# Side chains at the interface of a minibinder and a Pirellulaceae protein

The target is a glyoxalase/bleomycin resistance/extradiol dioxygenase family protein from Pirellulaceae.

Target sequence: MTDVSLRLLVIKTHDVPKVVAFYQLLGLNFAAEQHGKGPLHYSAPLGNGIFEIYPLSSEQRSDCTTRLGFAVADPDATVASTDDYGGRVIKPGRDTPWGYMALVSDPDGRTVEIYRA

Starting minibinder: STARERRNKMVEIVASLLFMEPGVEKLSDAEIHAAGKEFLMKHLDKSEADADNMAKDILKLVMEKIAAAAQ

The predicted pose of the binder on its target:
Amino acid sequence: MTDVSLRLLVIKTHDVPKVVAFYQLLGLNFAAEQHGKGPLHYSAPLGNGIFEIYPLSSEQRSDCTTRLGFAVADPDATVASTDDYGGRVIKPGRDTPWGYMALVSDPDGRTVEIYRA
Amino acid sequence: STARERRNKMVEIVASLLFMEPGVEKLSDAEIHAAGKEFLMKHLDKSEADADNMAKDILKLVMEKIAAAAQ
Repeated sequence: MTDVSLRLLVIKTHDVPKVVAFYQLLGLNFAAEQHGKGPLHYSAPLGNGIFEIYPLSSEQRSDCTTRLGFAVADPDATVASTDDYGGRVIKPGRDTPWGYMALVSDPDGRTVEIYRA
Repeated sequence: STARERRNKMVEIVASLLFMEPGVEKLSDAEIHAAGKEFLMKHLDKSEADADNMAKDILKLVMEKIAAAAQ
């Protein structure tokens, strides 16, 4: 057992409201935040850490090669709504060697694994 | 059907995000309705007619959340 845990994950996007809505569909609870004169961003608790969504600056590139995995109560219900939030279903929920899981892309093209909690 | 469930889920998500914006309690009904409609059209690709209709339900939920928080 390691003492290391994921304390903070930040992703950035050109369409913050859309991407926030996509991850809220998965069950995260975002609130808007702004620190001083920094950009408006959204933060949600994730386990013992924080998941944040920031706007991309013009100098920054998308991290669309990032792959995320989340455990949710009902993967099939989540997947059924994915297209509504700019996502795309890659694989529907099915049994895999790693458990029951679906595979989707987020609005920026990140691969997101959705497991049954 | 699942279409109604998907609509209601989207209404809930947008209402929650709007409620969590700083200063929402100072917005008028018209401003909240407009914000919900804009969110749906600009970010979730809803038609003007669908967004207008859904934004009525969003307004109702935001007002309920404001009232609950003011207790």

All structures and outcomes described here are computed predictions, and no binding has been measured.

## Contacts along the binder's first two helices

Step 1 introduces R6->S and I13->L into helix 1 of the binder, and the result is a large predicted loss. Originally, R6 forms a salt bridge with target D84, while I13 rests against target A21, Q24, L25 and Y85. The variant cannot be placed reliably on the target. Serine lacks the charge for the bridge and leucine branches differently from isoleucine, so either could be responsible. The starting design remains the incumbent, the best design so far.

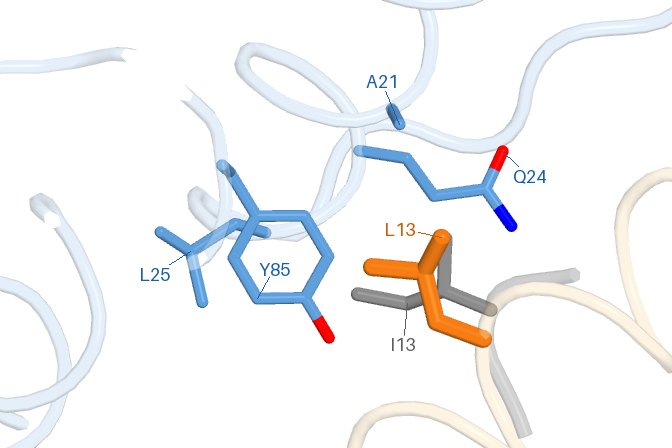
Binder I13->L beside target A21, Q24, L25 and Y85, with the old side chain gray, the new one orange and target residues blue. Each close-up shows one of several predicted models, with close polar atoms joined by dashes; the text goes by what most predictions agree on, which may be fewer bonds.

Step 2 combines L17->F, L44->V and D45->E, and predicted affinity is far lower. In the incumbent, L17 lies against target V20, A21 and Q24, L44 meets target Y85, and D45 pairs with target K18. Each mutation preserves hydrophobicity or charge but alters reach, which may matter in a close fit. No dependable complex emerges to show which is at fault, and all are discarded.

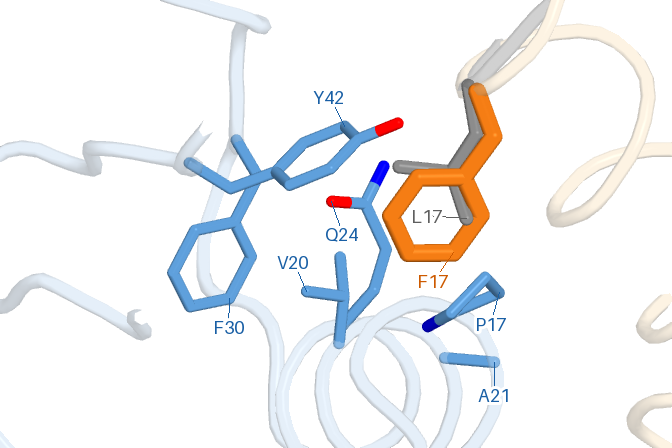
Binder L17->F, superimposed on the earlier pose, with target P17, V20, A21, Q24, F30 and Y42.

In step 3, K9->F gives a binder that is predicted to bind worse. Both side chains lean on target L25 from helix 1, so the ring finds no new partner. The flexible carbon chain of lysine may already supply what this contact needs, and K9 stays.

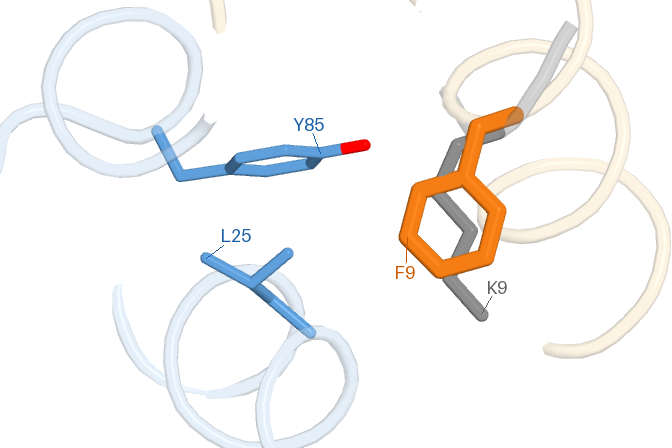
Binder K9->F near target L25 and Y85.

Step 4 makes H43->R in helix 2, and the modelled interface deteriorates. Histidine hydrogen-bonds to target D15 and sits against target P17 and K18. Arginine keeps the P17 contact, forms a salt bridge with D15 and makes a backbone hydrogen bond with K18. Elsewhere, binder M20 gains target F30 and Y42, but binder S16 loses its hydrogen bond to target Q24 and binder F39 leaves target A21. The longer side chain may buy its charge pair at the expense of the surrounding fit. H43 is retained.

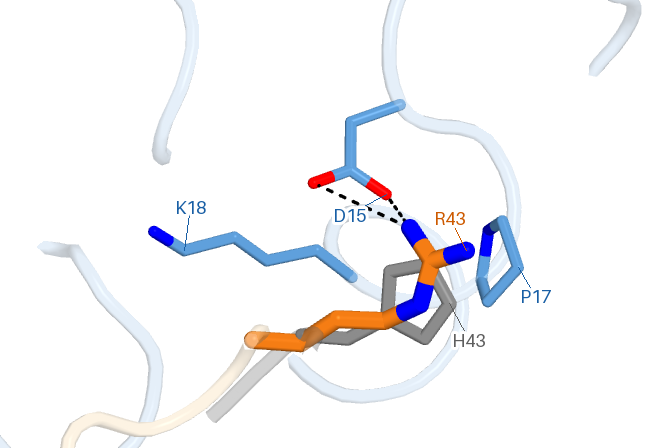
Binder H43->R with target D15, P17 and K18.

## The surface around target V20, F30 and Y42

Step 5 pairs L17->N in helix 1 with F39->M in helix 2, for a predicted gain. Where leucine lay against target V20, A21 and Q24, asparagine only grazes target P17, V20 and Q24. Methionine keeps phenylalanine's contact with target P17 but not with A21. Binder S16 loses its bond to target Q24, and binder H43 its contact with target K18.

Meanwhile, binder M20 moves from target A31 onto the rings of target F30 and Y42, and binder E21 also settles against Y42. This aromatic packing may outweigh the losses, though neither mutation can be credited alone. Both enter the new incumbent.

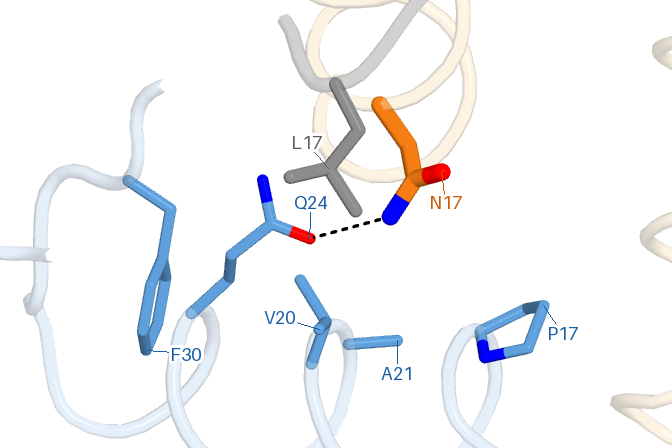
Binder L17->N among target P17, V20, A21, Q24 and F30.

With M20->S, step 6 brings a large predicted loss. Serine merely brushes target F30, A31, A32 and Y42, and a salt bridge gained between binder D45 and target K18 does not compensate. With asparagine at position 17, the binder seems to depend on methionine to cover the two rings. The mutation is dropped.

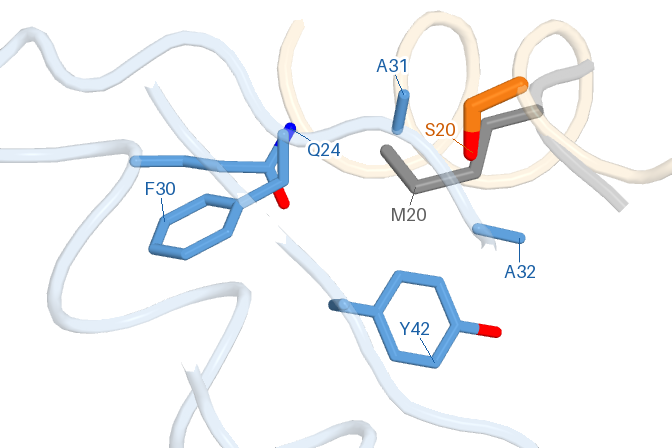
Binder M20->S facing target Q24, F30, A31, A32 and Y42.

## Target D83 to Y85 and the edges of the site

Step 7 changes only R6->Q, and the variant is predicted to bind far worse. The incumbent's arginine forms salt bridges with target D83 and D84, whereas the glutamine variant has no trustworthy placement. Glutamine can donate hydrogen bonds but is shorter and neutral, which suggests that this acidic patch needs a long, positive partner. R6 is kept.

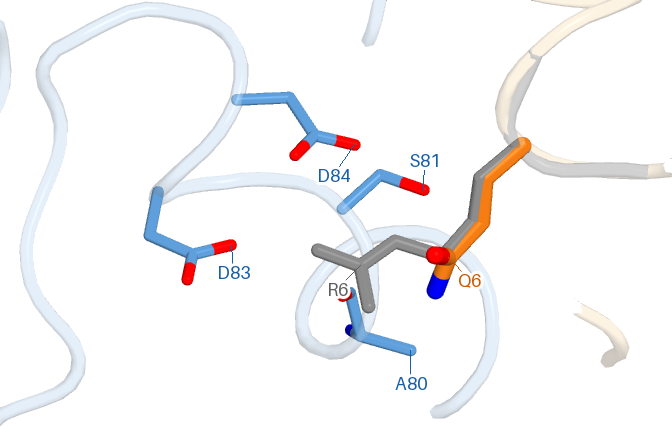
Binder R6->Q, overlaid on the earlier pose, with target A80, S81, D83 and D84.

After N17->H and L44->T in step 8, predicted affinity is again much lower. Binder N17 has only glancing contacts, while L44 rests on target Y85. Threonine would offer that ring less hydrophobic surface, and histidine would add polar bulk near target V20. The variant's position is too uncertain to separate these explanations, and the incumbent stands.

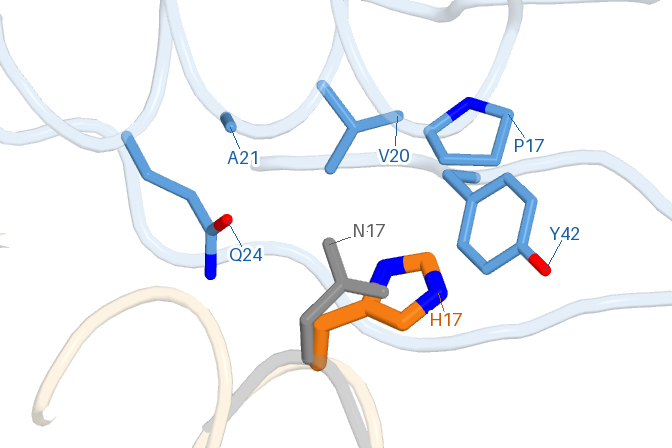
Binder N17->H, placed on the earlier pose, near target P17, V20, A21, Q24 and Y42.

Step 9 applies R6->N and H43->F, and the modelled interface deteriorates sharply. No well-defined complex is obtained. Asparagine cannot reproduce the salt bridges to target D83 and D84, nor phenylalanine the hydrogen bond to target D15. Given step 7, losing arginine could suffice, leaving the cost of phenylalanine unknown. Neither is adopted.

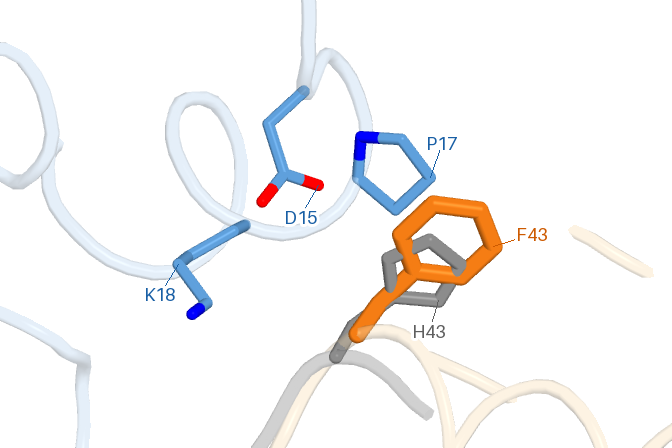
Binder H43->F beside target D15, P17 and K18.

Step 10 brings together R6->Y, M10->R and L44->V, with a large predicted loss. All three positions face one stretch of the target: in the incumbent, R6 pairs with its D83 and D84, M10 lies over its D84 and Y85 with a backbone hydrogen bond to the latter, and L44 also touches Y85. The variant does not dock convincingly and is set aside. In this combination, an arginine one helical turn along apparently cannot stand in for R6.

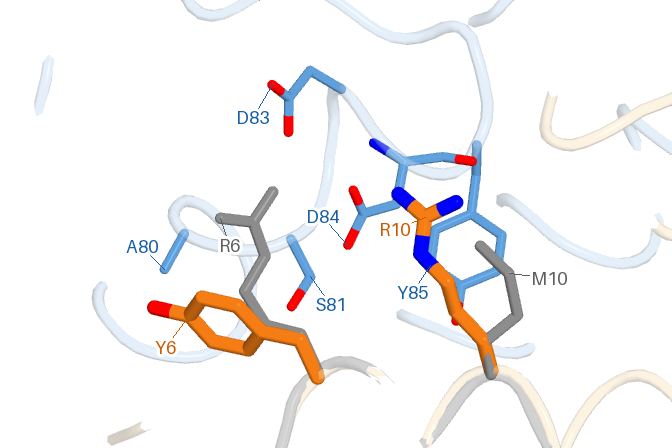
Binder R6->Y and M10->R, superimposed on the earlier pose, with target A80, S81, D83, D84 and Y85.

The step 11 variant carries K9->H and E21->R and is predicted to bind much worse. Binder K9 had contacted target L25, and loop residue E21 had both hydrogen-bonded to and leaned on target Y42. Arginine reverses the charge and cannot accept a hydrogen bond from the tyrosine hydroxyl. This is a plausible cause, but the new arrangement is unresolved and histidine may contribute. Both are rejected.

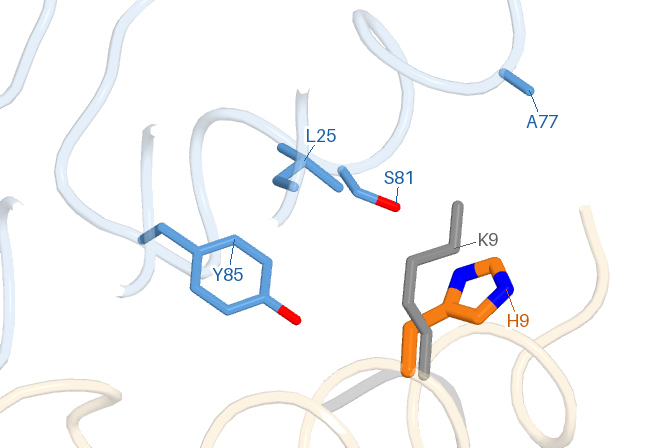
Binder K9->H, overlaid on the earlier pose, with target L25, A77, S81 and Y85.

## Helix 2 beyond the contact surface

Step 12 makes H33->K, and predicted affinity is higher. Neither residue holds a steady contact with the target, although binder D45 gains a salt bridge with target K18. The effect is presumably indirect, perhaps through overall charge or lysine's greater preference for helices, and the contacts do not establish how. K33 joins N17 and M39 in the incumbent.

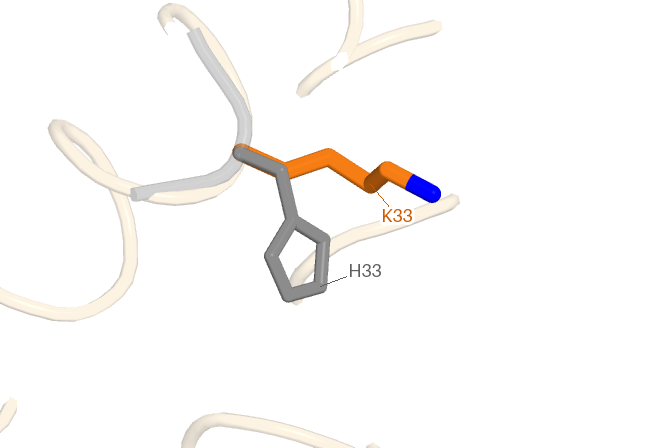
Binder H33->K, with no target residue near enough to be drawn.

## The end of helix 1 and the target's strands

Step 13 introduces M20->D, P22->T and M39->G, and a large predicted loss follows. In the incumbent, M20 covers target V20, F30 and Y42, P22 skims target A32, and M39 meets target P17. Aspartate would put charge against a hydrophobic patch, threonine could loosen the loop, and glycine removes a side chain while tending to weaken helices. With no credible pose, these remain possibilities, and none of the mutations is kept.

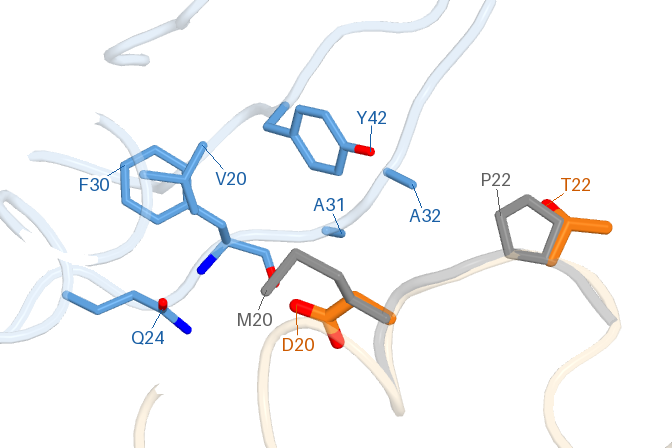
Binder M20->D and P22->T, placed on the earlier pose, with target V20, Q24, F30, A31, A32 and Y42.

Step 14 tries M20->S with K33 present, and predicted affinity is far lower. As in step 6, serine makes only marginal contact with target F30, A31, A32 and Y42. A new hydrogen bond from binder N17 to target Q24 seems a poor exchange for the lost hydrophobic cover, and the incumbent is unchanged.

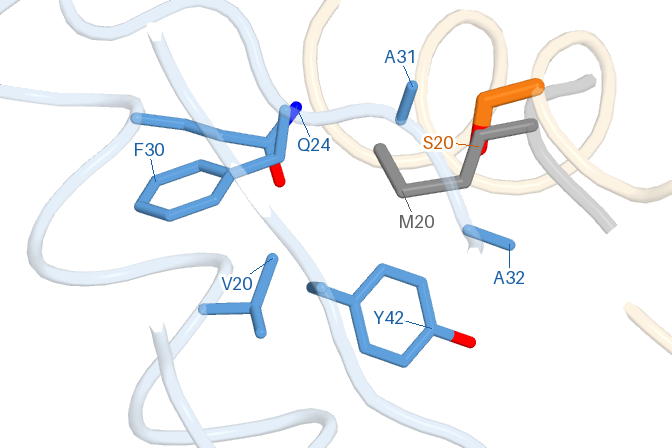
Binder M20->S near target V20, Q24, F30, A31, A32 and Y42.

Step 15 combines N17->L, M20->S and M39->F, and the modelled interface improves. The restored L17 lies against target V20, A21 and Q24 and now also reaches F30 and Y42. Binder S20 fits against target A31 and hydrogen-bonds to the backbone of target A32, while binder F39 spans target P17 and A21. Binder S16 recovers its bond to target Q24 and binder H43 its contact with target K18, though binder E21 no longer leans on target Y42.

Serine at position 20 thus fares very differently with different neighbours. A reasonable inference is that leucine takes over the aromatic patch from methionine, freeing a small polar residue to engage the strand. The three mutations are carried forward together, and their separate contributions are unknown.

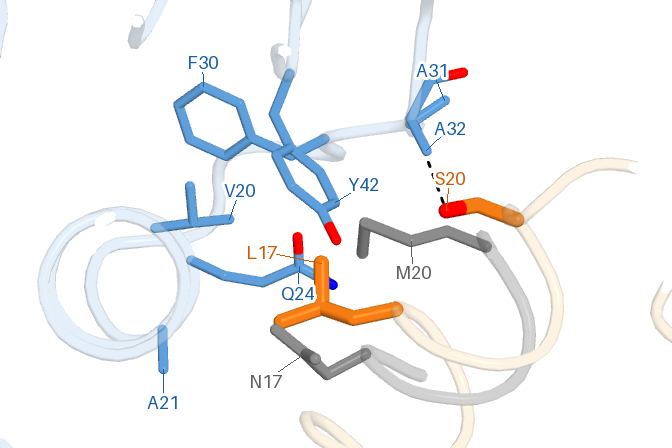
Binder N17->L and M20->S with target V20, A21, Q24, F30, A31, A32 and Y42.

## Around target L25 and Y85

In step 16, K9->E and L44->I yield a design predicted to bind worse. Binder K9 only grazes target L25 and Y85, whereas glutamate rests on L25 and hydrogen-bonds to target S81. Isoleucine, however, trades leucine's firm contact with target Y85 for faint ones with target A21, D84 and Y85. Looser packing, or added negative charge near the target's acidic patch, could explain the loss. The incumbent is retained.

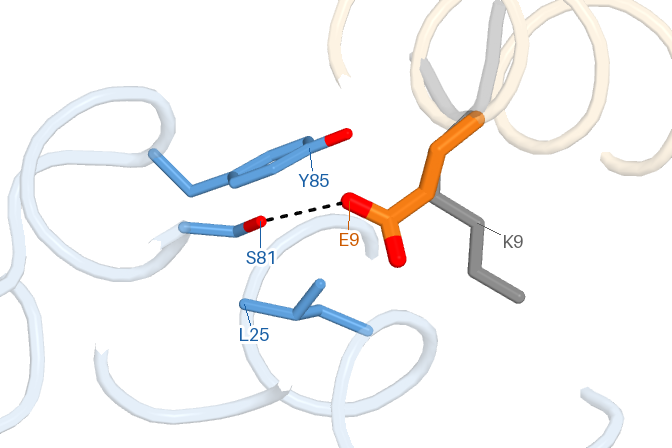
Binder K9->E beside target L25, S81 and Y85.

## The interface as a whole

The best design is that of step 15, which is predicted to bind far better than the start while differing from it only by M20->S and H33->K.

Final sequence: STARERRNKMVEIVASLLFSEPGVEKLSDAEIKAAGKEFLMKHLDKSEADADNMAKDILKLVMEKIAAAAQ

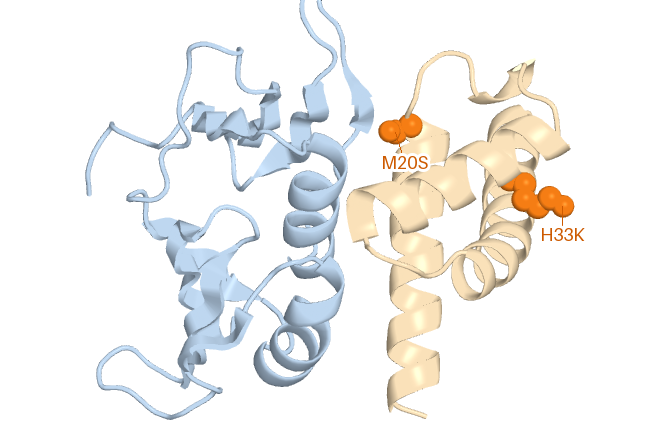
The final complex, with the target pale blue, the binder pale orange and side chains that differ from the start as orange spheres.

The predictions favor a hydrophobic centre, with binder M10, I13 and L44 around target Y85, binder F39 over target P17 and A21, and a nonpolar side chain covering target F30 and Y42. Binder M20 can provide that cover, but the best design uses L17, with S20 bonded to the backbone of target A32.

At the edges, they favor arginine at binder position 6 for target D84 and histidine at 43 for target D15, each supported by a single mutation. Binder S16, E21 and D45 supply polar partners for target Q24, Y42 and K18, respectively, though none is tested alone. Lysine is preferred to phenylalanine at position 9 and to histidine at 33.

The predictions disfavor removing the charge at position 6 and shrinking residue 20 while nothing else covers the aromatic patch. Beta-branched residues at 44 also fare poorly, although they appear only alongside other mutations.